A glutamate on the exposed face of a helix marks the site considered here, on a bacterial DUF4440 domain-containing protein. Small and nonpolar side chains surround it, and a strand runs alongside. The binder is a nanobody, numbered sequentially along its chain rather than by an antibody convention. All structures and binding changes come from computational prediction, and none has been measured at the bench.

The target sequence is: MTLINHPATVAEVTELYLEYEAALCSNNLKIMDELFWNSADVVRFGLAENLYGTEEIRNFRNNRPSFQLQRQISHLQVITFGNDTASVTLEFKRIIDGVERSGRQSQMWYKFPQGWKVVSAHVSLID

The starting nanobody is: EVQLVESGGGLVQAGGSLRLSCVASGIDFGLLAMAWYRQPPGNERDWVATIGIKKTFYADSVKGRFTVSRDNAKNTLYLQMNSLEPEDTATYYCWDLINRIWGQGTLVTVSS

A model of the two together, with the target as the first chain:
Amino acid sequence: MTLINHPATVAEVTELYLEYEAALCSNNLKIMDELFWNSADVVRFGLAENLYGTEEIRNFRNNRPSFQLQRQISHLQVITFGNDTASVTLEFKRIIDGVERSGRQSQMWYKFPQGWKVVSAHVSLID
Amino acid sequence: EVQLVESGGGLVQAGGSLRLSCVASGIDFGLLAMAWYRQPPGNERDWVATIGIKKTFYADSVKGRFTVSRDNAKNTLYLQMNSLEPEDTATYYCWDLINRIWGQGTLVTVSS
């Protein structure tokens, strides 16, 4: 029988996601990098960019201007399968060029021997 | 089986304080991960704060003004709200991340 949404696992991934959310909003490159899988196979689709592998993700984050992102999040849902796999989804609102924009984010997390890592991520706006 | 009941809402002047409570029943074991959300009139439920096993987290809009806490002996989650602003007007809901259950909500109205 597959363990779905085991309480301890849901709580663990929820804390990690909120640590990621804080790091994203403060542009903490070290924490964001530590929480992402170090592999050529990791993928991040951002609002305007498609990033394949750790080096592209690091280069993108290192080369953009540093700034604090403020956003409101809603509908945060963490779903876990067994003790090593998780889906994290949420909706958000933020100001872009003076206009409030709504969007969504999804991430897949996997637990490696070194800990939980984001293995894929997608961020998009609703237009 | 699990039920969440919020209380402590009401009308308050800007700059004032309120303490919200959320009492859980049907839980065999203490609160592992709980959150507060709020729904301003005509809007969706926005995340306010989460208390997990080890850490607390806050939305930027409430950081420094709101404090989430819990008393596992009473199965109660709290939200202390200080320096209230009219923008804090909303129905406040507690959310059990584990059992995926909402409370009924408690209305907070902040007048200017």

In the starting model, the binder's CDR2 lies against the helix around that glutamate, target E15. CDR1 and CDR3 meet the helix nearer its beginning, and framework W47 reaches target L18 and I73. Each variant is made from the running best, initially this design, and compared with it.

The I53->N variant shows much poorer predicted binding. In CDR2, I53 packs against target A11 while its backbone hydrogen-bonds to E15. The asparagine variant yields no reliable model of the complex, so its contacts are unknown, but a short polar amide is plausibly a poor replacement for a hydrocarbon surface beside alanine.

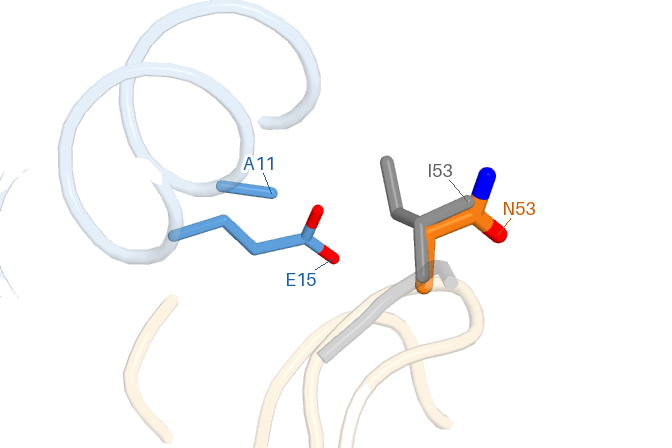
I53->N laid onto the earlier pose near target A11 and E15, with the old side chain gray, the new one orange and target residues blue. Only one of the repeated predictions is pictured each time, with dashes for its possible hydrogen bonds; the text follows the consensus of the predictions, so the two can differ.

In comparison to the starting design, the binder carrying K55->N shows a gain in predicted affinity. The CDR2 lysine forms a salt bridge with target E19, whereas asparagine hydrogen-bonds to E15 through both backbone and side chain. An exposed salt bridge competes with water and restrains a flexible lysine, so a compact amide supporting the loop's hold on E15 may be the better exchange here. This variant becomes the running best.

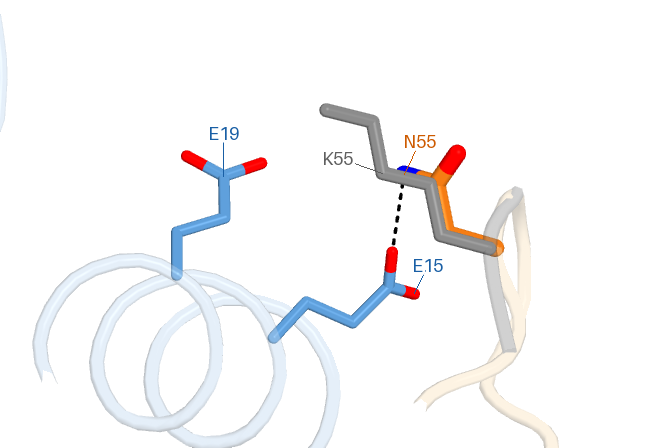
K55->N with target E15 and E19.

The L32->S variant is expected to bind far less strongly. L32, in CDR1, rests on the nonpolar ring of target P7, and with serine no dependable pose emerges. A small hydroxyl side chain probably cannot cover the surface that leucine does, and N55 remains the only change retained.

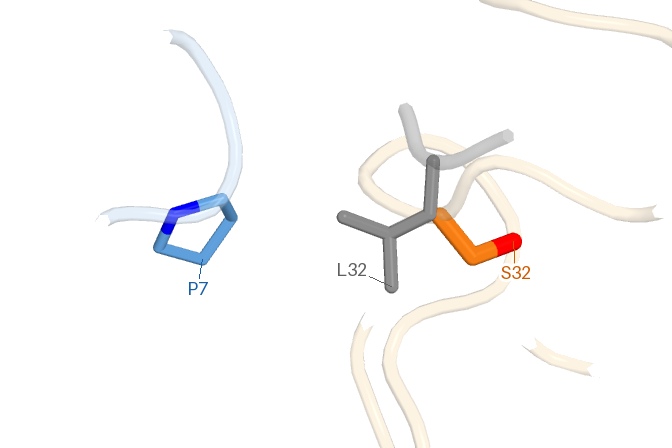
L32->S laid onto the earlier pose beside target P7.

Consider T50->I, which greatly worsens predicted binding. T50 of CDR2 packs against target L18, a partner that might seem to welcome isoleucine, yet the variant cannot be placed on the target with confidence. The larger side chain may not fit, or the threonine hydroxyl may help to shape the binder; the contacts do not distinguish these possibilities.

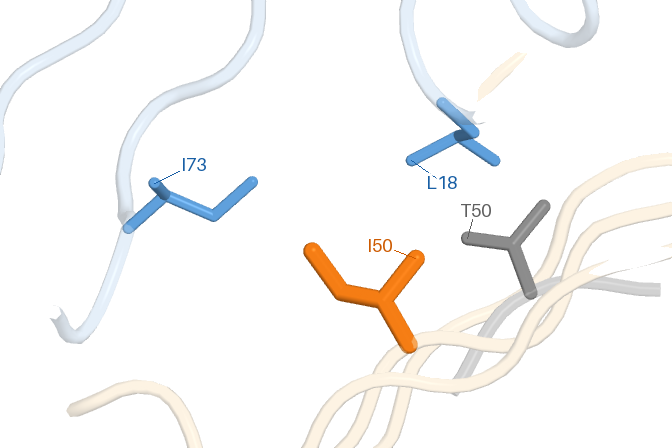
T50->I with target L18 and I73.

Relative to the running best, F57->L makes the modelled interaction much stronger. The CDR2 phenylalanine lies across target E15, L18 and E19, while leucine keeps L18 and reaches E21 instead. Elsewhere, binder L32 now meets target A11, binder A33 meets T14, and framework Y37 hydrogen-bonds to the backbone of H75. Framework W47 gives up its packing on L18 and its backbone hydrogen bond with I73, and binder E44 no longer sits close to the like charge of target E91. The smaller hydrophobic side chain appears to let the whole nanobody settle differently, so the gain cannot be assigned to any one contact. The running best is now K55->N/F57->L.

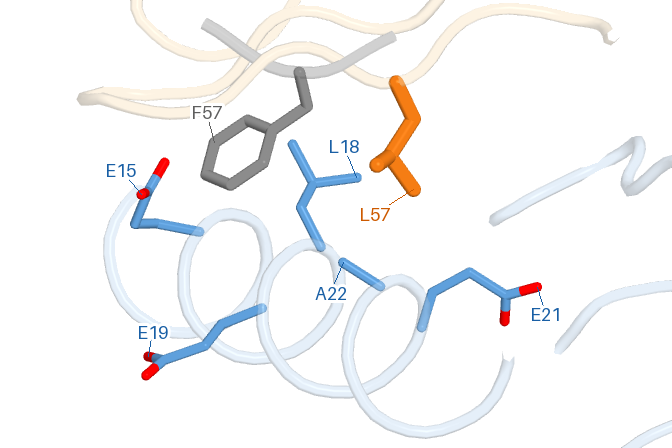
F57->L with target E15, L18, E19, E21 and A22.

The K54->R variant shows poorer predicted binding. K54, in CDR2, packs on target E15 and hydrogen-bonds to it through the backbone. Arginine preserves both interactions and adds a salt bridge to the same glutamate, so the contacts do not account for the decline. An added charge pair need not improve a design, and lysine stays.

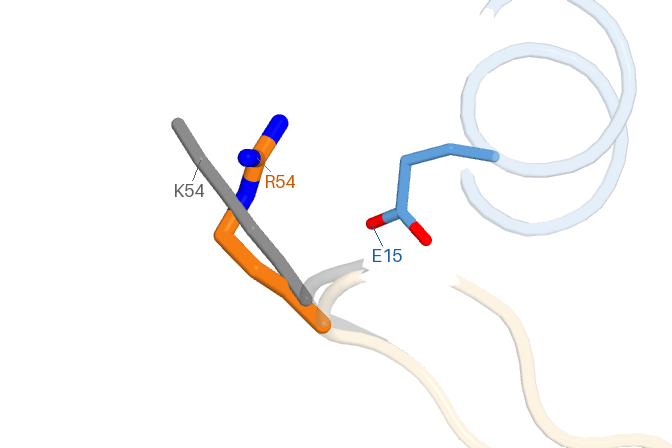
K54->R with target E15.

Against the running best, the binder carrying I53->K shows essentially no change in computed affinity. Lysine keeps the backbone hydrogen bond and the packing that I53 now has with target E15. It loses A11, which binder I98 picks up. Taken with the asparagine result, this suggests that position 53 needs a substantial stretch of hydrocarbon, which the stem of lysine can supply. With no gain predicted, isoleucine is kept.

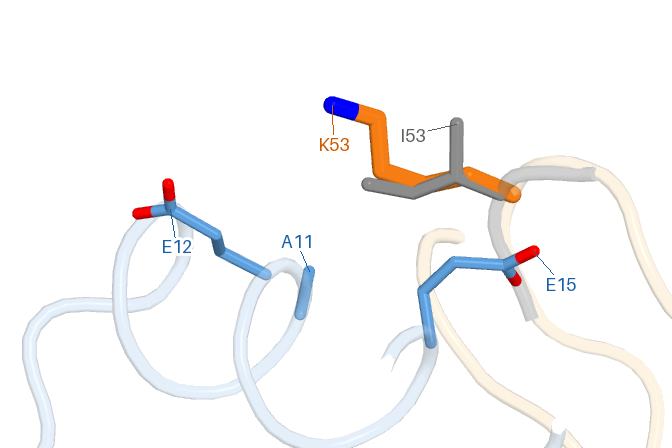
I53->K with target A11, E12 and E15.

The G52->V variant is predicted to bind much less strongly. G52, in CDR2, only grazes target E15 and L18, and valine leaves the complex without a trustworthy pose. Sparse contact does not imply spare room: glycine may be what allows the loop to lie close to the helix, or to adopt its backbone shape.

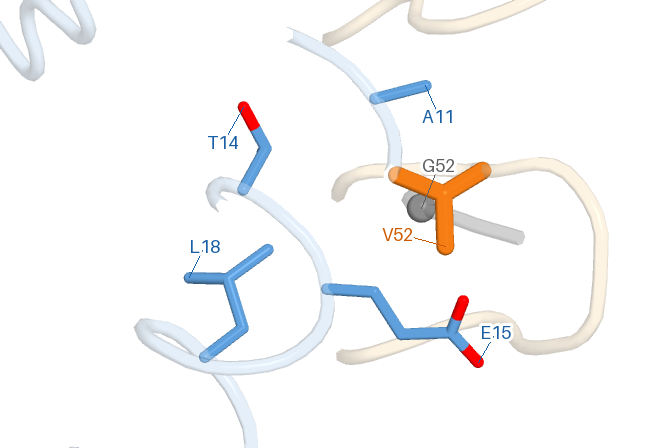
G52->V with target A11, T14, E15 and L18.

Consider I98->V, which sharply weakens binding in the prediction. In CDR3, I98 packs against target P7 and V10, whereas valine reaches only P7. The substitution removes just a methylene group, but that length seems necessary to span the nonpolar patch at the start of the helix.

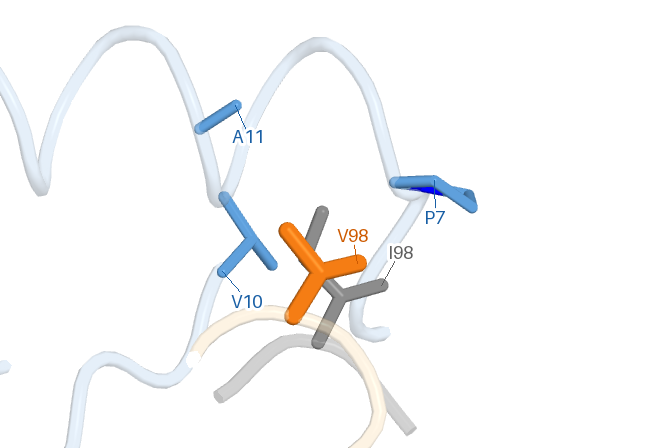
I98->V with target P7, V10 and A11.

Relative to the running best, R100->T makes the predicted interaction far weaker. R100 extends from CDR3 to the target strand, packing on Q77 and hydrogen-bonding to the backbone of V78. No convincing pose is found with threonine, which can donate a hydrogen bond but is probably too short to deliver it there.

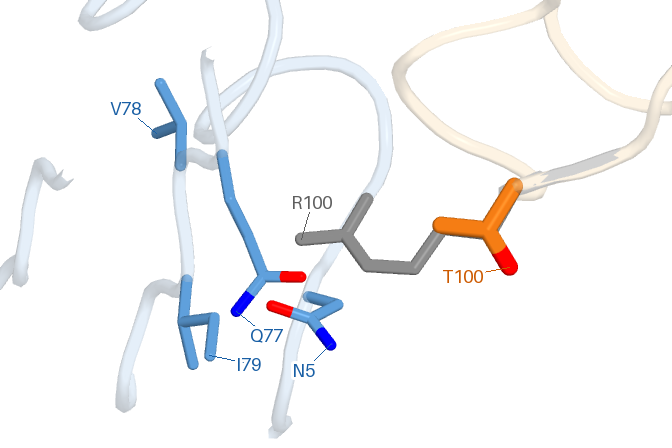
R100->T laid onto the earlier pose near target N5, Q77, V78 and I79.

The G52->R variant shows much poorer computed binding. Where glycine lightly brushes target E15 and L18, arginine could in principle offer a complementary charge, but the binder again finds no reliable placement. The similar outcome with two such different side chains points to a lack of space or a backbone requirement for glycine.

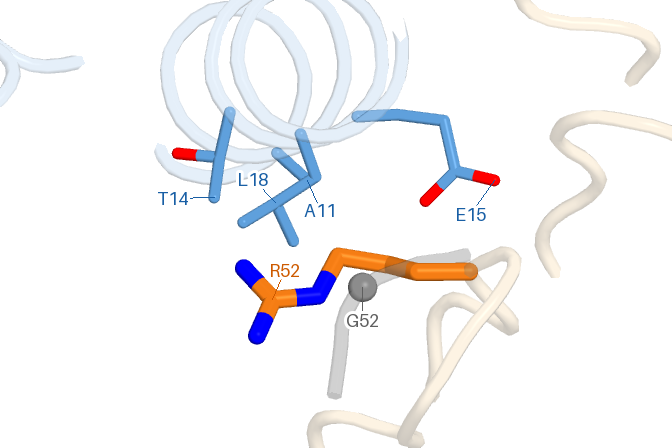
G52->R with target A11, T14, E15 and L18.

In comparison to the running best, the binder carrying R100->G shows a large loss of predicted affinity. Arginine's interactions with target Q77 and V78 disappear, glycine makes no consistent contact of its own, and the binder shifts on the target. Together with the threonine result, this suggests that the long side chain tethers CDR3 to the strand.

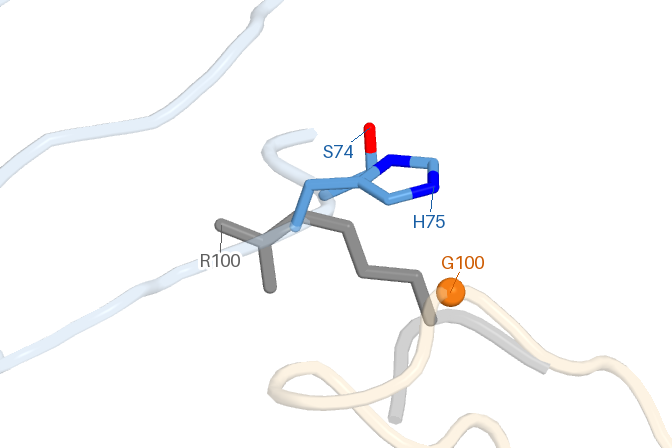
R100->G, with the old binder laid onto the new pose near target S74 and H75.

The N55->G variant is expected to bind far more weakly. N55 packs on target E15 and hydrogen-bonds to it through backbone and side chain, while glycine scarcely reaches it. Even the backbone bond is lost, so a side chain here may help to hold the CDR2 loop in position.

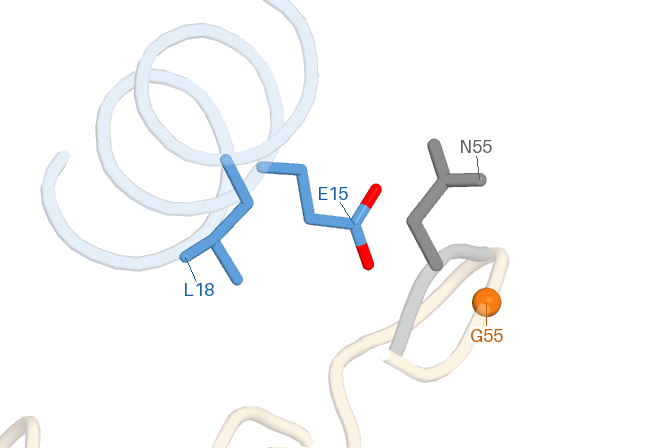
N55->G with target E15 and L18.

Consider L57->N, which severely worsens modelled binding. Leucine packs against target L18 and E21, and its replacement gives no credible pose. Asparagine is close to leucine in size and branching, so polarity is the likely cause: an amide is a poor partner for the hydrocarbon of L18.

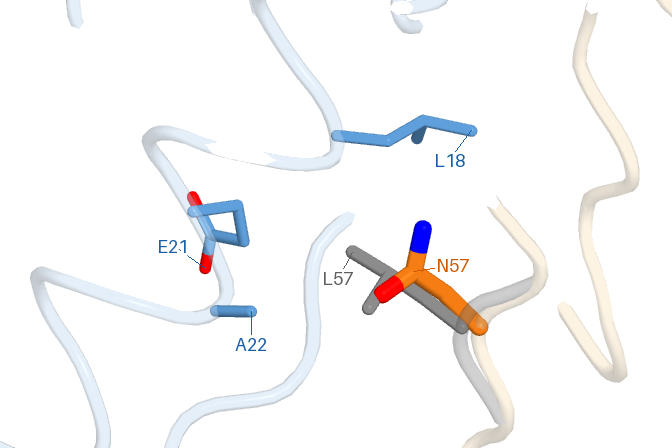
L57->N laid onto the earlier pose near target L18, E21 and A22.

Relative to the running best, F29->S makes the predicted interaction neither appreciably stronger nor weaker. F29, in CDR1, packs on target P7, and serine still touches that proline. The aromatic ring thus seems dispensable, although removing it brings no advantage and phenylalanine is retained.

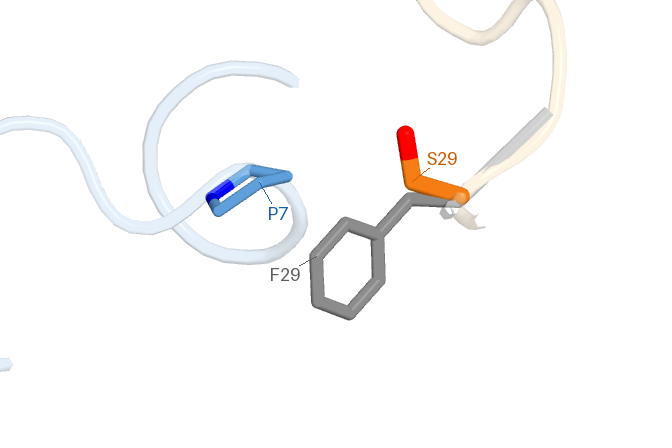
F29->S with target P7.

The F29->I variant shows far poorer predicted binding. Isoleucine would seem able to take over the packing on target P7, yet no dependable pose results. Since serine is tolerated, loss of the ring is not a sufficient explanation. Branching next to the backbone may disturb CDR1, but the contacts leave the cause open.

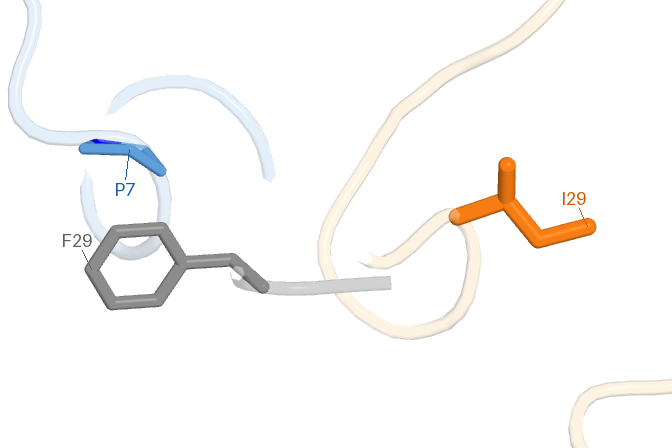
F29->I laid onto the earlier pose beside target P7.

Compared with the running best, the binder carrying N55->K shows about the same predicted affinity. The restored lysine keeps the backbone hydrogen bond to target E15 and packs on L18, while the side-chain bond to E15 is lost, as is the packing of positions 54 and 55 against it. Asparagine outperforms lysine when position 57 is phenylalanine, but not when it is leucine. Its advantage therefore seems to depend on context, perhaps because lysine now finds compensating packing. N55 is kept.

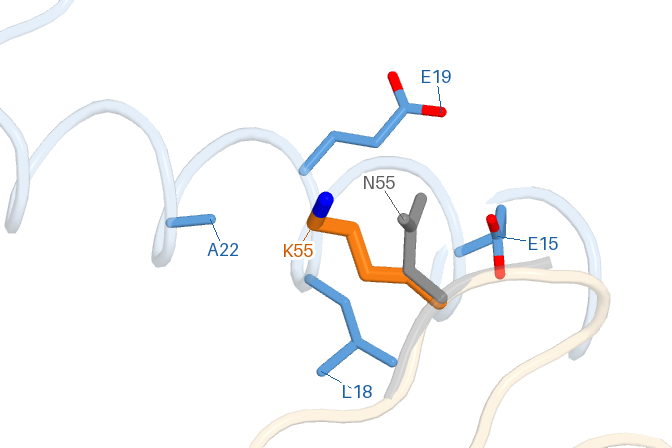
N55->K with target E15, L18, E19 and A22.

The L57->K variant is predicted to bind less strongly. Lysine packs on target E21 and I73 and forms a salt bridge with E21, but abandons L18, which binder N55 now touches. The new charge pair apparently does not repay the loss of leucine's hydrophobic fit, though the decline is milder than with asparagine, perhaps because lysine still offers a hydrocarbon stem.

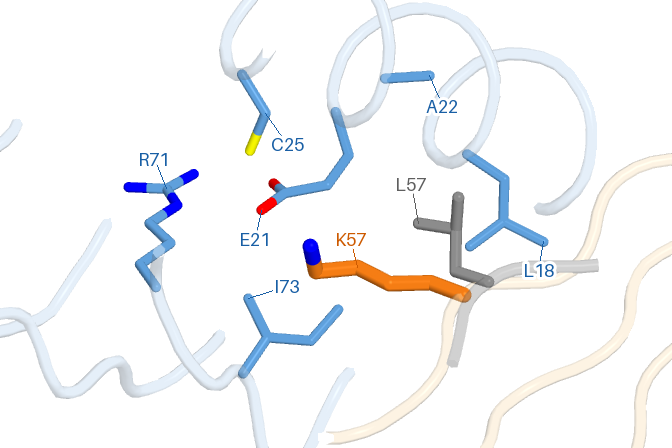
L57->K with target L18, E21, A22, C25, R71 and I73.

The best design overall is K55->N/F57->L, whose interface is confidently modelled and whose predicted binding is far better than that of the starting nanobody. Its sequence is: EVQLVESGGGLVQAGGSLRLSCVASGIDFGLLAMAWYRQPPGNERDWVATIGIKNTLYADSVKGRFTVSRDNAKNTLYLQMNSLEPEDTATYYCWDLINRIWGQGTLVTVSS

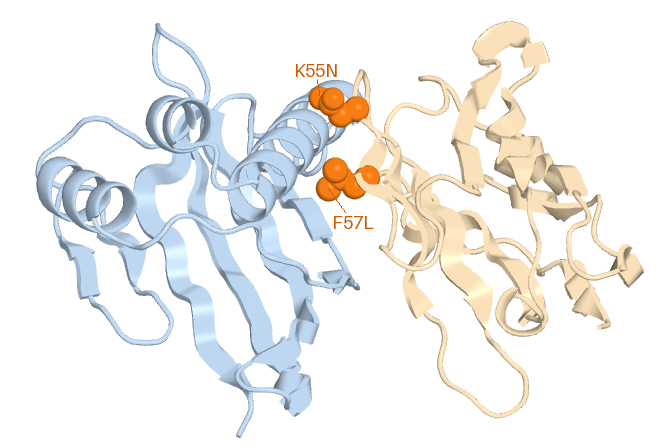
The final complex, with the target pale blue, the binder pale orange and the side chains that differ from the start as orange spheres.

The predictions favor a binder that surrounds target E15 with hydrogen bonds and covers the nonpolar helix surface on either side. The CDR2 backbone at positions 53 to 55 supplies much of that bonding, supported by glycine at 52, isoleucine or lysine at 53, lysine in preference to arginine at 54, and asparagine or lysine at 55. Target L18 is best served by threonine at 50 and leucine at 57, the latter preferred to aromatic, polar and charged alternatives. Near the start of the helix, target P7, V10 and A11 call for the hydrophobic reach of binder L32 and I98, while position 29 accepts phenylalanine or serine. Along the strand, the models favor the long R100 side chain reaching the backbone of V78. Binder Y37, W47, D60 and L97 also contact the target from Q72 to L76, although their importance is untested.

The predictions disfavor added bulk at 50 or 52, short polar residues at 32, 53 or 57, isoleucine at 29, glycine at 55, and shorter side chains at 98 or 100. Although the helix is acidic, the new salt bridges to E15 and E21 both accompany weaker predicted binding, so close fit appears a better guide for this target than charge complementarity.